# Tuning a minibinder for ribosomal protein uS10

The surface this binder covers is a target helix, the strands beside it and the loop that links them. It offers hydrophobic side chains, scattered charges and exposed backbone. The target is small ribosomal subunit protein uS10 from Campylobacter jejuni, and the binder is a helical miniprotein of 70 residues.

Target sequence: MERIRLKLKAYDHRVLDRTVAAIVEAVKRTGADIRGPIPMPTKIKRYTVLKSPHINKDSREQFEIRIHARMLDIVAATPDTVDSLTKLDLAPEVSVEVRAMGK

Starting binder: GPSLAEVTRELMSNPEYTSAEFKRFRRRLIAAAMGEGASRKEAERIAFDILVEYLQAAIDHEERKKEANQ

A model of the two together, with the target as the first chain:
């Protein structure tokens, strides 16, 4: 009945996938079930920076940063599920968004 | 007894609770919601939604701590 949607984002896909695995195990331990994880489109951000303190066109470079994302739903979530998630030691590189899903 | 808003505010004031404290907060949220007119089933759903909000706040708190350490 109760569902929780998690959206996870990280710059490092290896850290992201490790974090997803930890969440899945913690959730299953409380008797809840998992849908996903579903890979979401990678977001690419581009930046132009100066290579030296002197401003000129030859000192510019562009960098790409990739943001990887996963989504998963927890089905039949219980208060123990929520408690377990609050105590999980998540890597600092992973951003987690949590939302209770309506019926 | 305390209102639902008061219990919720207390819950949100600390991002770290033991499992026993967490269960006690759930019971308090249910009791407060029922005292404000909710049926037991409604109160359980209200408590669940609030606990999920608490989870998001706890995650946000950890992120703020880690950003400050950079």
């Amino acid at each position: 009945m109760e569902r929780i949607r998690l959206k996870l984002k990280a710059y490092d896909h290896r850290v992201l996938d490790r974090t997803v695995a930890a969440i899945v195990e913690a959730v299953k331990r409380t008797g809840a079930d998992i849908r996903g994880p579903i890979p979401m489109p990678t977001k690419i951000k581009r930046y132009t920076v100066l290579k030296s303190p002197h401003i000129n066109k030859d000192s510019r470079e562009q960098f790409e940063i990739r943001i990887h994302a996963r989504m998963l739903d927890i089905v039949a979530a219980t208060p123990d599920t929520v408690d377990s998630l609050t105590k999980l030691d998540l890597a600092p590189e992973v951003s987690v968004e949590v939302r209770a899903m309506g019926k | 007894g305390p209102s639902l808003a008061e219990v919720t505010r207390e819950l949100m004031s600390n991002p770290e609770y033991t499992s026993a404290e967490f269960k006690r907060f759930r019971r308090r949220l249910i009791a407060a919601a029922m005292g404000e007119g909710a049926s037991r089933k409604e109160a359980e759903r209200i408590a669940f939604d609030i606990l999920v909000e608490y989870l998001q706040a706890a995650i946000d708190h950890e992120e703020r701590k880690k950003e400050a350490n950079q």

All structures and outcomes here are computed predictions, untested by experiment. Each design mutates the best binder so far, called the parent sequence, and is compared with it.

## 1. Thr18→Gln and Arg45→Glu

Problem: With Thr18→Gln and Arg45→Glu, does the binder still hold onto the target as well?

Solution: No, it is predicted to hold less well, so the parent stays. In the parent, loop residue Thr18 grazes target Lys87, and Arg45, in the third helix, rests against target Lys103. The variant has no reliable pose, leaving the loss unexplained.

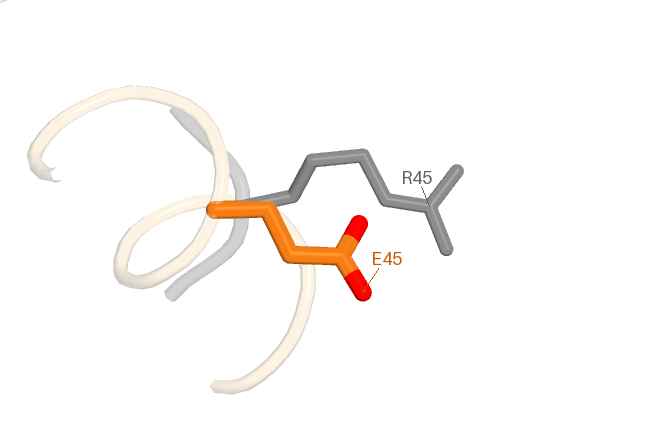
Arg45→Glu with the old binder laid onto the new pose: old side chain gray, new one orange, and no target residue (otherwise blue) near enough to draw. Here and below, any dashes link polar atoms that lie close in one sampled model; the text goes by what most predictions agree on, which may be fewer bonds.

## 2. Phe22→Arg and Arg40→Lys

Problem: Would a design with Phe22→Arg and Arg40→Lys outcompete the parent sequence?

Solution: No, it is expected to lose. Phe22, in the binder's second helix, lies against target Val82 and Asp83, while binder Arg40 has no lasting contact. That makes position 22 the likelier cause, but the variant cannot be placed with confidence.

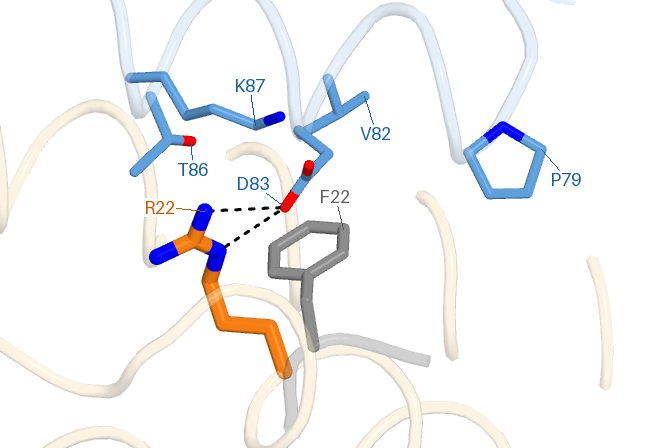
Phe22→Arg with target Pro79, Val82, Asp83, Thr86 and Lys87.

## 3. Glu63→Arg

Problem: Following Glu63→Arg, how does binding compare with the parent's?

Solution: Predicted binding is far better, and this becomes the parent sequence. Glu63, in the binder's third helix, only skims target Val94, Ser95 and Val96. Arginine lies against target Pro92 and Ser95 and hydrogen-bonds to the Pro92 backbone. The gain probably reflects its longer reach and its ability to donate a hydrogen bond to a carbonyl.

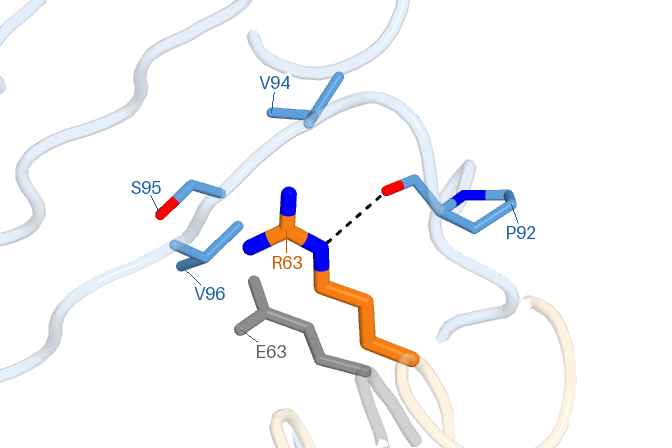
Glu63→Arg with target Pro92, Val94, Ser95 and Val96.

## 4. Gln56→Val

Problem: Does the Gln56→Val design keep its hold on the target?

Solution: No, its modelled hold is far weaker. Gln56, midway along the binder's third helix, hydrogen-bonds to the backbone of target Val96 and Val98. Valine touches target Val98 but cannot make those bonds, and binder Arg63 trades its bond to target Pro92 for one to Ser95. This strand seems to need a polar partner.

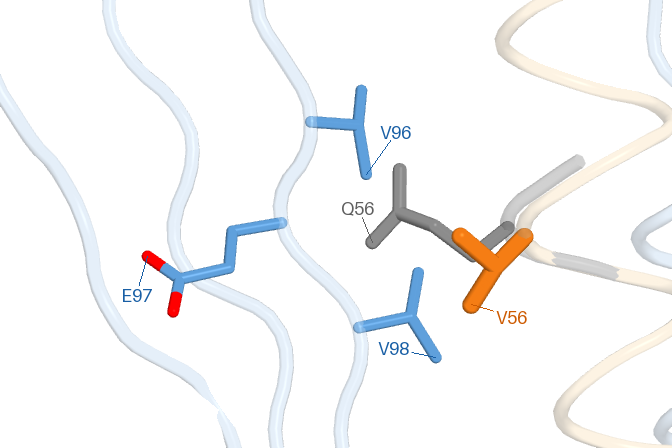
Gln56→Val with target Val96, Glu97 and Val98.

## 5. Thr18→Ser and Phe22→Arg

Problem: Would Thr18→Ser with Phe22→Arg beat the parent in competition for the target?

Solution: No, the prediction favors the parent. Binder Arg22 forms a salt bridge with target Asp83 and meets Thr86, giving up phenylalanine's contact with target Val82. Binder Ser18 has no steady partner, and its neighbor Tyr17 loses a backbone hydrogen bond to target Lys87. A new salt bridge does not guarantee a gain.

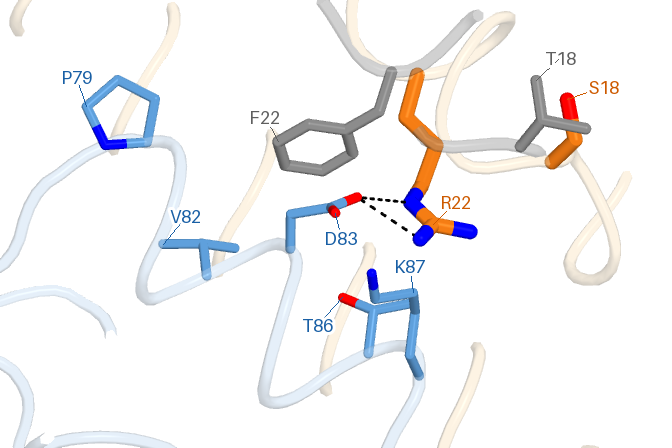
Phe22→Arg and Thr18→Ser with target Val82, Asp83, Thr86 and Lys87.

## 6. Ser19→Thr and Asp60→Gln

Problem: How does the binder fare after Ser19→Thr and Asp60→Gln?

Solution: It is predicted to bind far worse. Binder Thr19 keeps serine's hydrogen bond to target Asp83, while position 60 loses a faint contact with target Val96. Elsewhere, binder Gln56 loses its bond to that valine's backbone. This disturbance may matter, but either mutation could cause it.

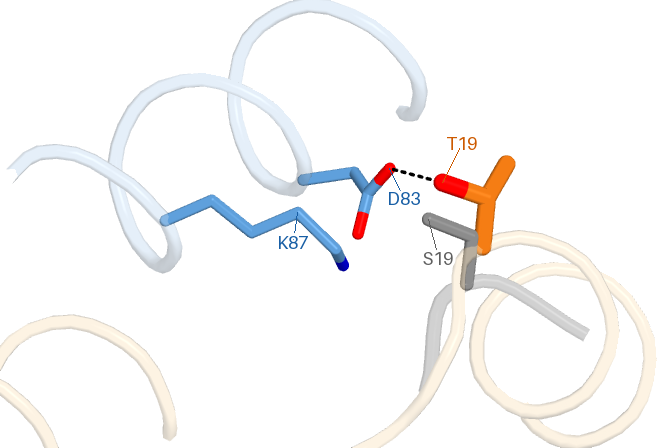
Ser19→Thr with target Asp83 and Lys87.

## 7. Phe22→Arg and Ile59→Gln

Problem: Does the binder hold on as well with Phe22→Arg and Ile59→Gln?

Solution: No, its computed hold is far weaker, with no dependable pose. The parent's Phe22 and Ile59 cover target Val82 and Val96, respectively. Making both polar plausibly removes too much hydrophobic contact.

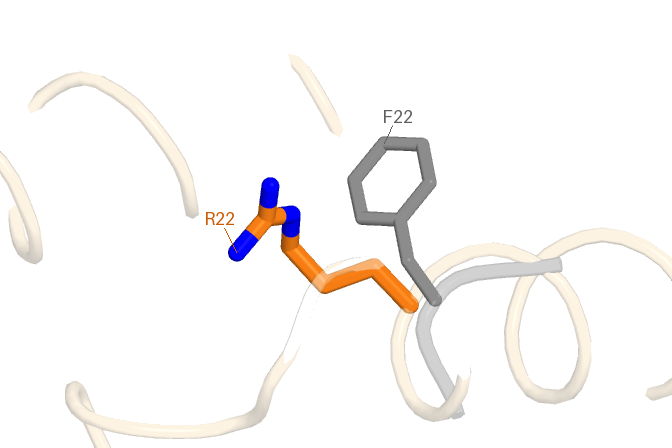
Phe22→Arg, with the old binder overlaid on the new pose and no target residue close enough to draw.

## 8. Thr18→Glu and Arg45→Thr

Problem: Would a design carrying Thr18→Glu and Arg45→Thr outcompete the parent?

Solution: No, it is expected to lose heavily. In the parent, Thr18 brushes target Lys87 and Arg45 now hydrogen-bonds to the backbone of target Met101. Threonine may be too short to replace arginine, though the pose is too uncertain to tell.

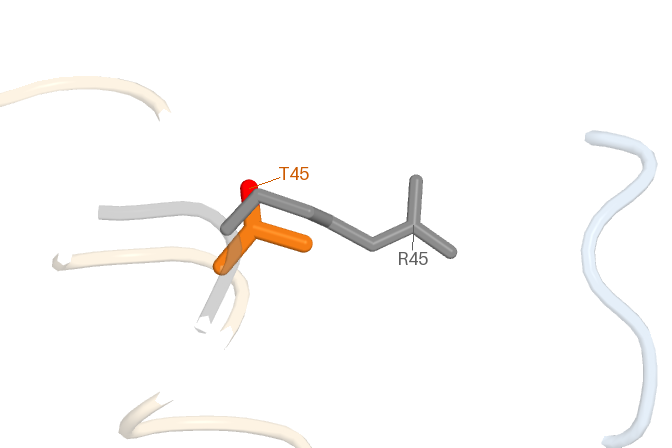
Arg45→Thr, with the old binder overlaid on the new pose and no target residue within drawing range.

## 9. Arg45→Asn and Leu55→Ser

Problem: Following Arg45→Asn and Leu55→Ser, how does binding compare?

Solution: Predicted binding is far worse, and no trustworthy pose emerges. The parent's Leu55 nestles among target Val82, Leu85, Thr86 and Val98, between helix and strand. Small, polar serine probably leaves that patch unfilled, while asparagine may miss arginine's bond to target Met101.

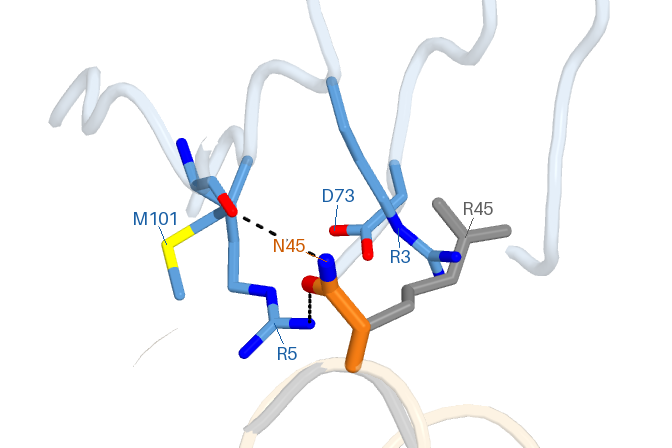
Arg45→Asn, with the old binder overlaid on the new pose, beside target Arg3, Arg5, Asp73 and Met101.

## 10. Asp49→Trp and Arg63→His

Problem: Is the target held as firmly after Asp49→Trp and Arg63→His?

Solution: No, the predicted hold is far weaker. The parent's Asp49 only grazes target Ala100, whereas its Arg63 bonds to the target Pro92 backbone. Histidine may fall short, or bulky tryptophan may crowd the interface; without a reliable pose, both remain guesses.

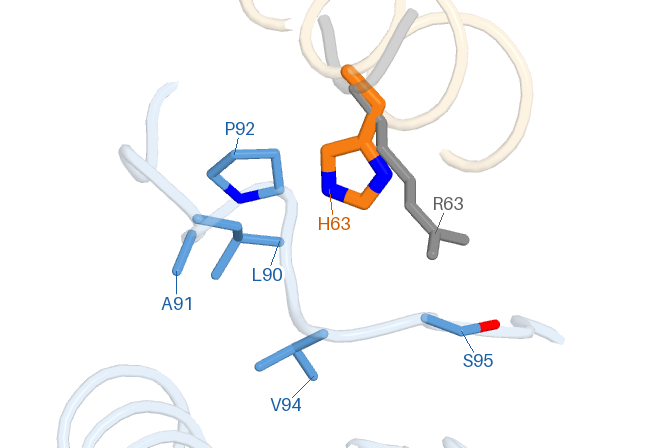
Arg63→His with target Leu90, Ala91, Pro92, Val94 and Ser95.

## 11. Phe22→Arg and Glu62→Lys

Problem: Would Phe22→Arg with Glu62→Lys outcompete the parent sequence?

Solution: Yes, it is predicted to, and both mutations carry forward. Binder Arg22 again exchanges phenylalanine's packing for a salt bridge to target Asp83 and contact with Thr86. In the binder's third helix, Glu62 has no steady partner, but lysine hydrogen-bonds to the backbone of target Thr86 and Leu88. Since Arg22 also appears in losing designs, Lys62 may be the difference, though neither is tested alone.

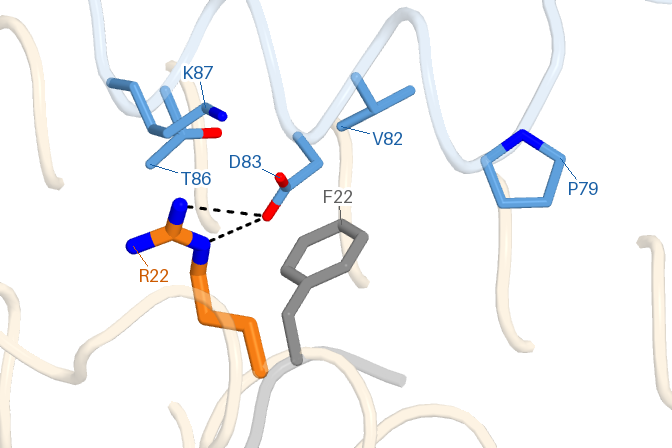
Phe22→Arg beside target Pro79, Val82, Asp83, Thr86 and Lys87.

## 12. Glu67→Leu

Problem: How does the binder compare with its parent after Glu67→Leu?

Solution: Modelled binding is slightly better, making this the new parent. Near the binder's C-terminus, glutamate scarcely reaches target Pro92, while leucine settles against it. A nonpolar side chain probably suits the proline ring better.

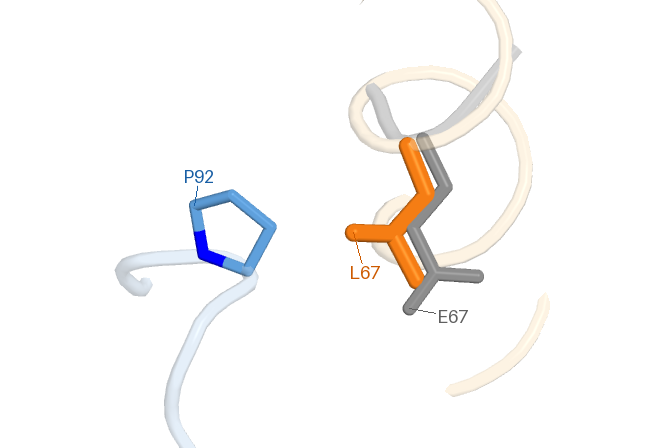
Glu67→Leu with target Pro92.

## 13. Lys66→Leu

Problem: Does the Lys66→Leu design hold on as well as before?

Solution: Yes, about as well in the prediction, so the parent stays. Binder Lys66 makes a salt bridge to target Asp89, bonds to the Leu90 backbone and touches Pro92. Leucine keeps only the proline contact, while binder Tyr54 regains contact with target Thr86. Lysine's polar bonds may add little because water competes for them.

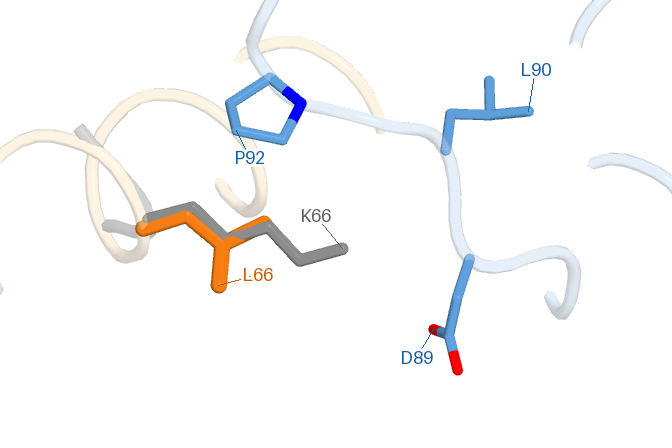
Lys66→Leu with target Asp89, Leu90 and Pro92.

## 14. Lys62→Tyr

Problem: Would the Lys62→Tyr design win the target from its parent?

Solution: No, it is expected to lose narrowly. Binder Lys62 hydrogen-bonds to the target Thr86 backbone, whereas tyrosine finds no lasting contact. This suggests a modest benefit from lysine's flexible reach.

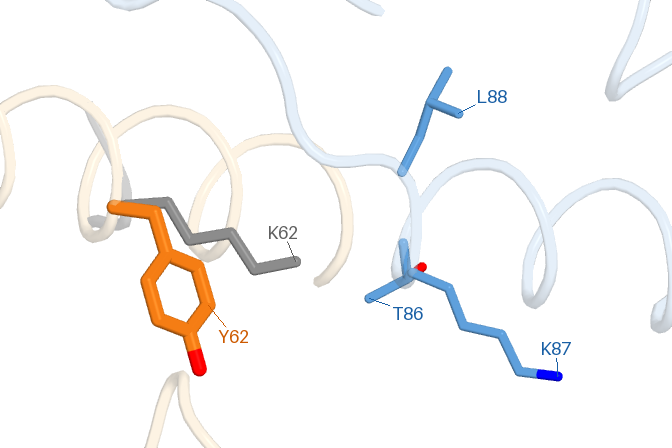
Lys62→Tyr with target Thr86, Lys87 and Leu88.

## 15. Ser19→Arg and Asp49→Tyr

Problem: Following Ser19→Arg and Asp49→Tyr, how does binding compare with the parent's?

Solution: Computed binding is far worse. Binder Arg19 replaces serine's hydrogen bond to target Asp83 with a salt bridge, but brings positive charge near target Lys87. Binder Tyr49 turns a faint contact with target Ala100 into packing and bonds to the target Gly102 backbone. Repulsion or added bulk may outweigh these new contacts.

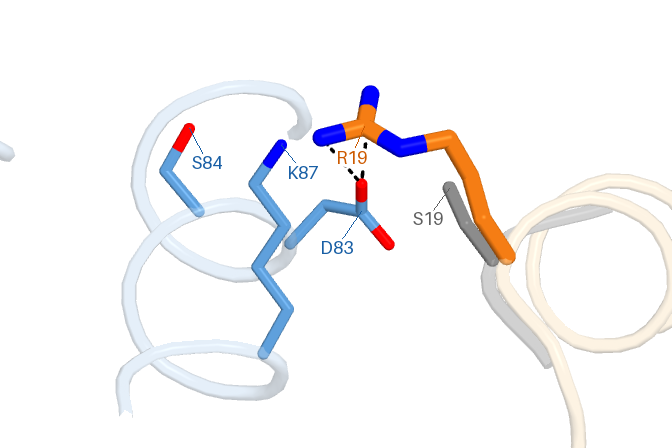
Ser19→Arg with target Asp83, Ser84 and Lys87.

## What this target wants

The best binder is design 12, carrying Phe22→Arg, Glu62→Lys, Glu63→Arg and Glu67→Leu. It is predicted to bind far better than the start, with a confidently modelled interface.

Final binder: GPSLAEVTRELMSNPEYTSAERKRFRRRLIAAAMGEGASRKEAERIAFDILVEYLQAAIDHKRRKKLANQ

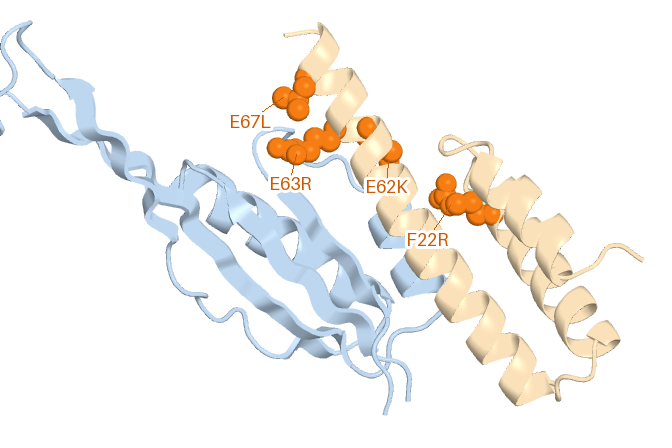
The final complex, with the target pale blue, the binder pale orange and side chains that differ from the start as orange spheres.

The predictions favor long hydrogen-bond donors that reach the target's backbone. The clearest cases are binder Arg63 at target Pro92 and binder Gln56 at target Val96 and Val98, with a smaller contribution from binder Lys62.

Alongside them, the binder's hydrophobic Phe48, Val52, Leu55 and Ile59 cover the target's strands and adjoining helix, though none is tested alone. Leucine at binder position 67 helps slightly, and position 66 accepts lysine or leucine. Facing target Asp83, the best design uses a small serine at 19 and arginine at 22, the latter favored only together with Lys62.

The predictions argue against valine at binder position 56. More tentatively, since these mutations come in pairs, they disfavor polar residues at 55 and 59, larger ones at 19 and 49, and replacing the binder's Thr18 or Arg45.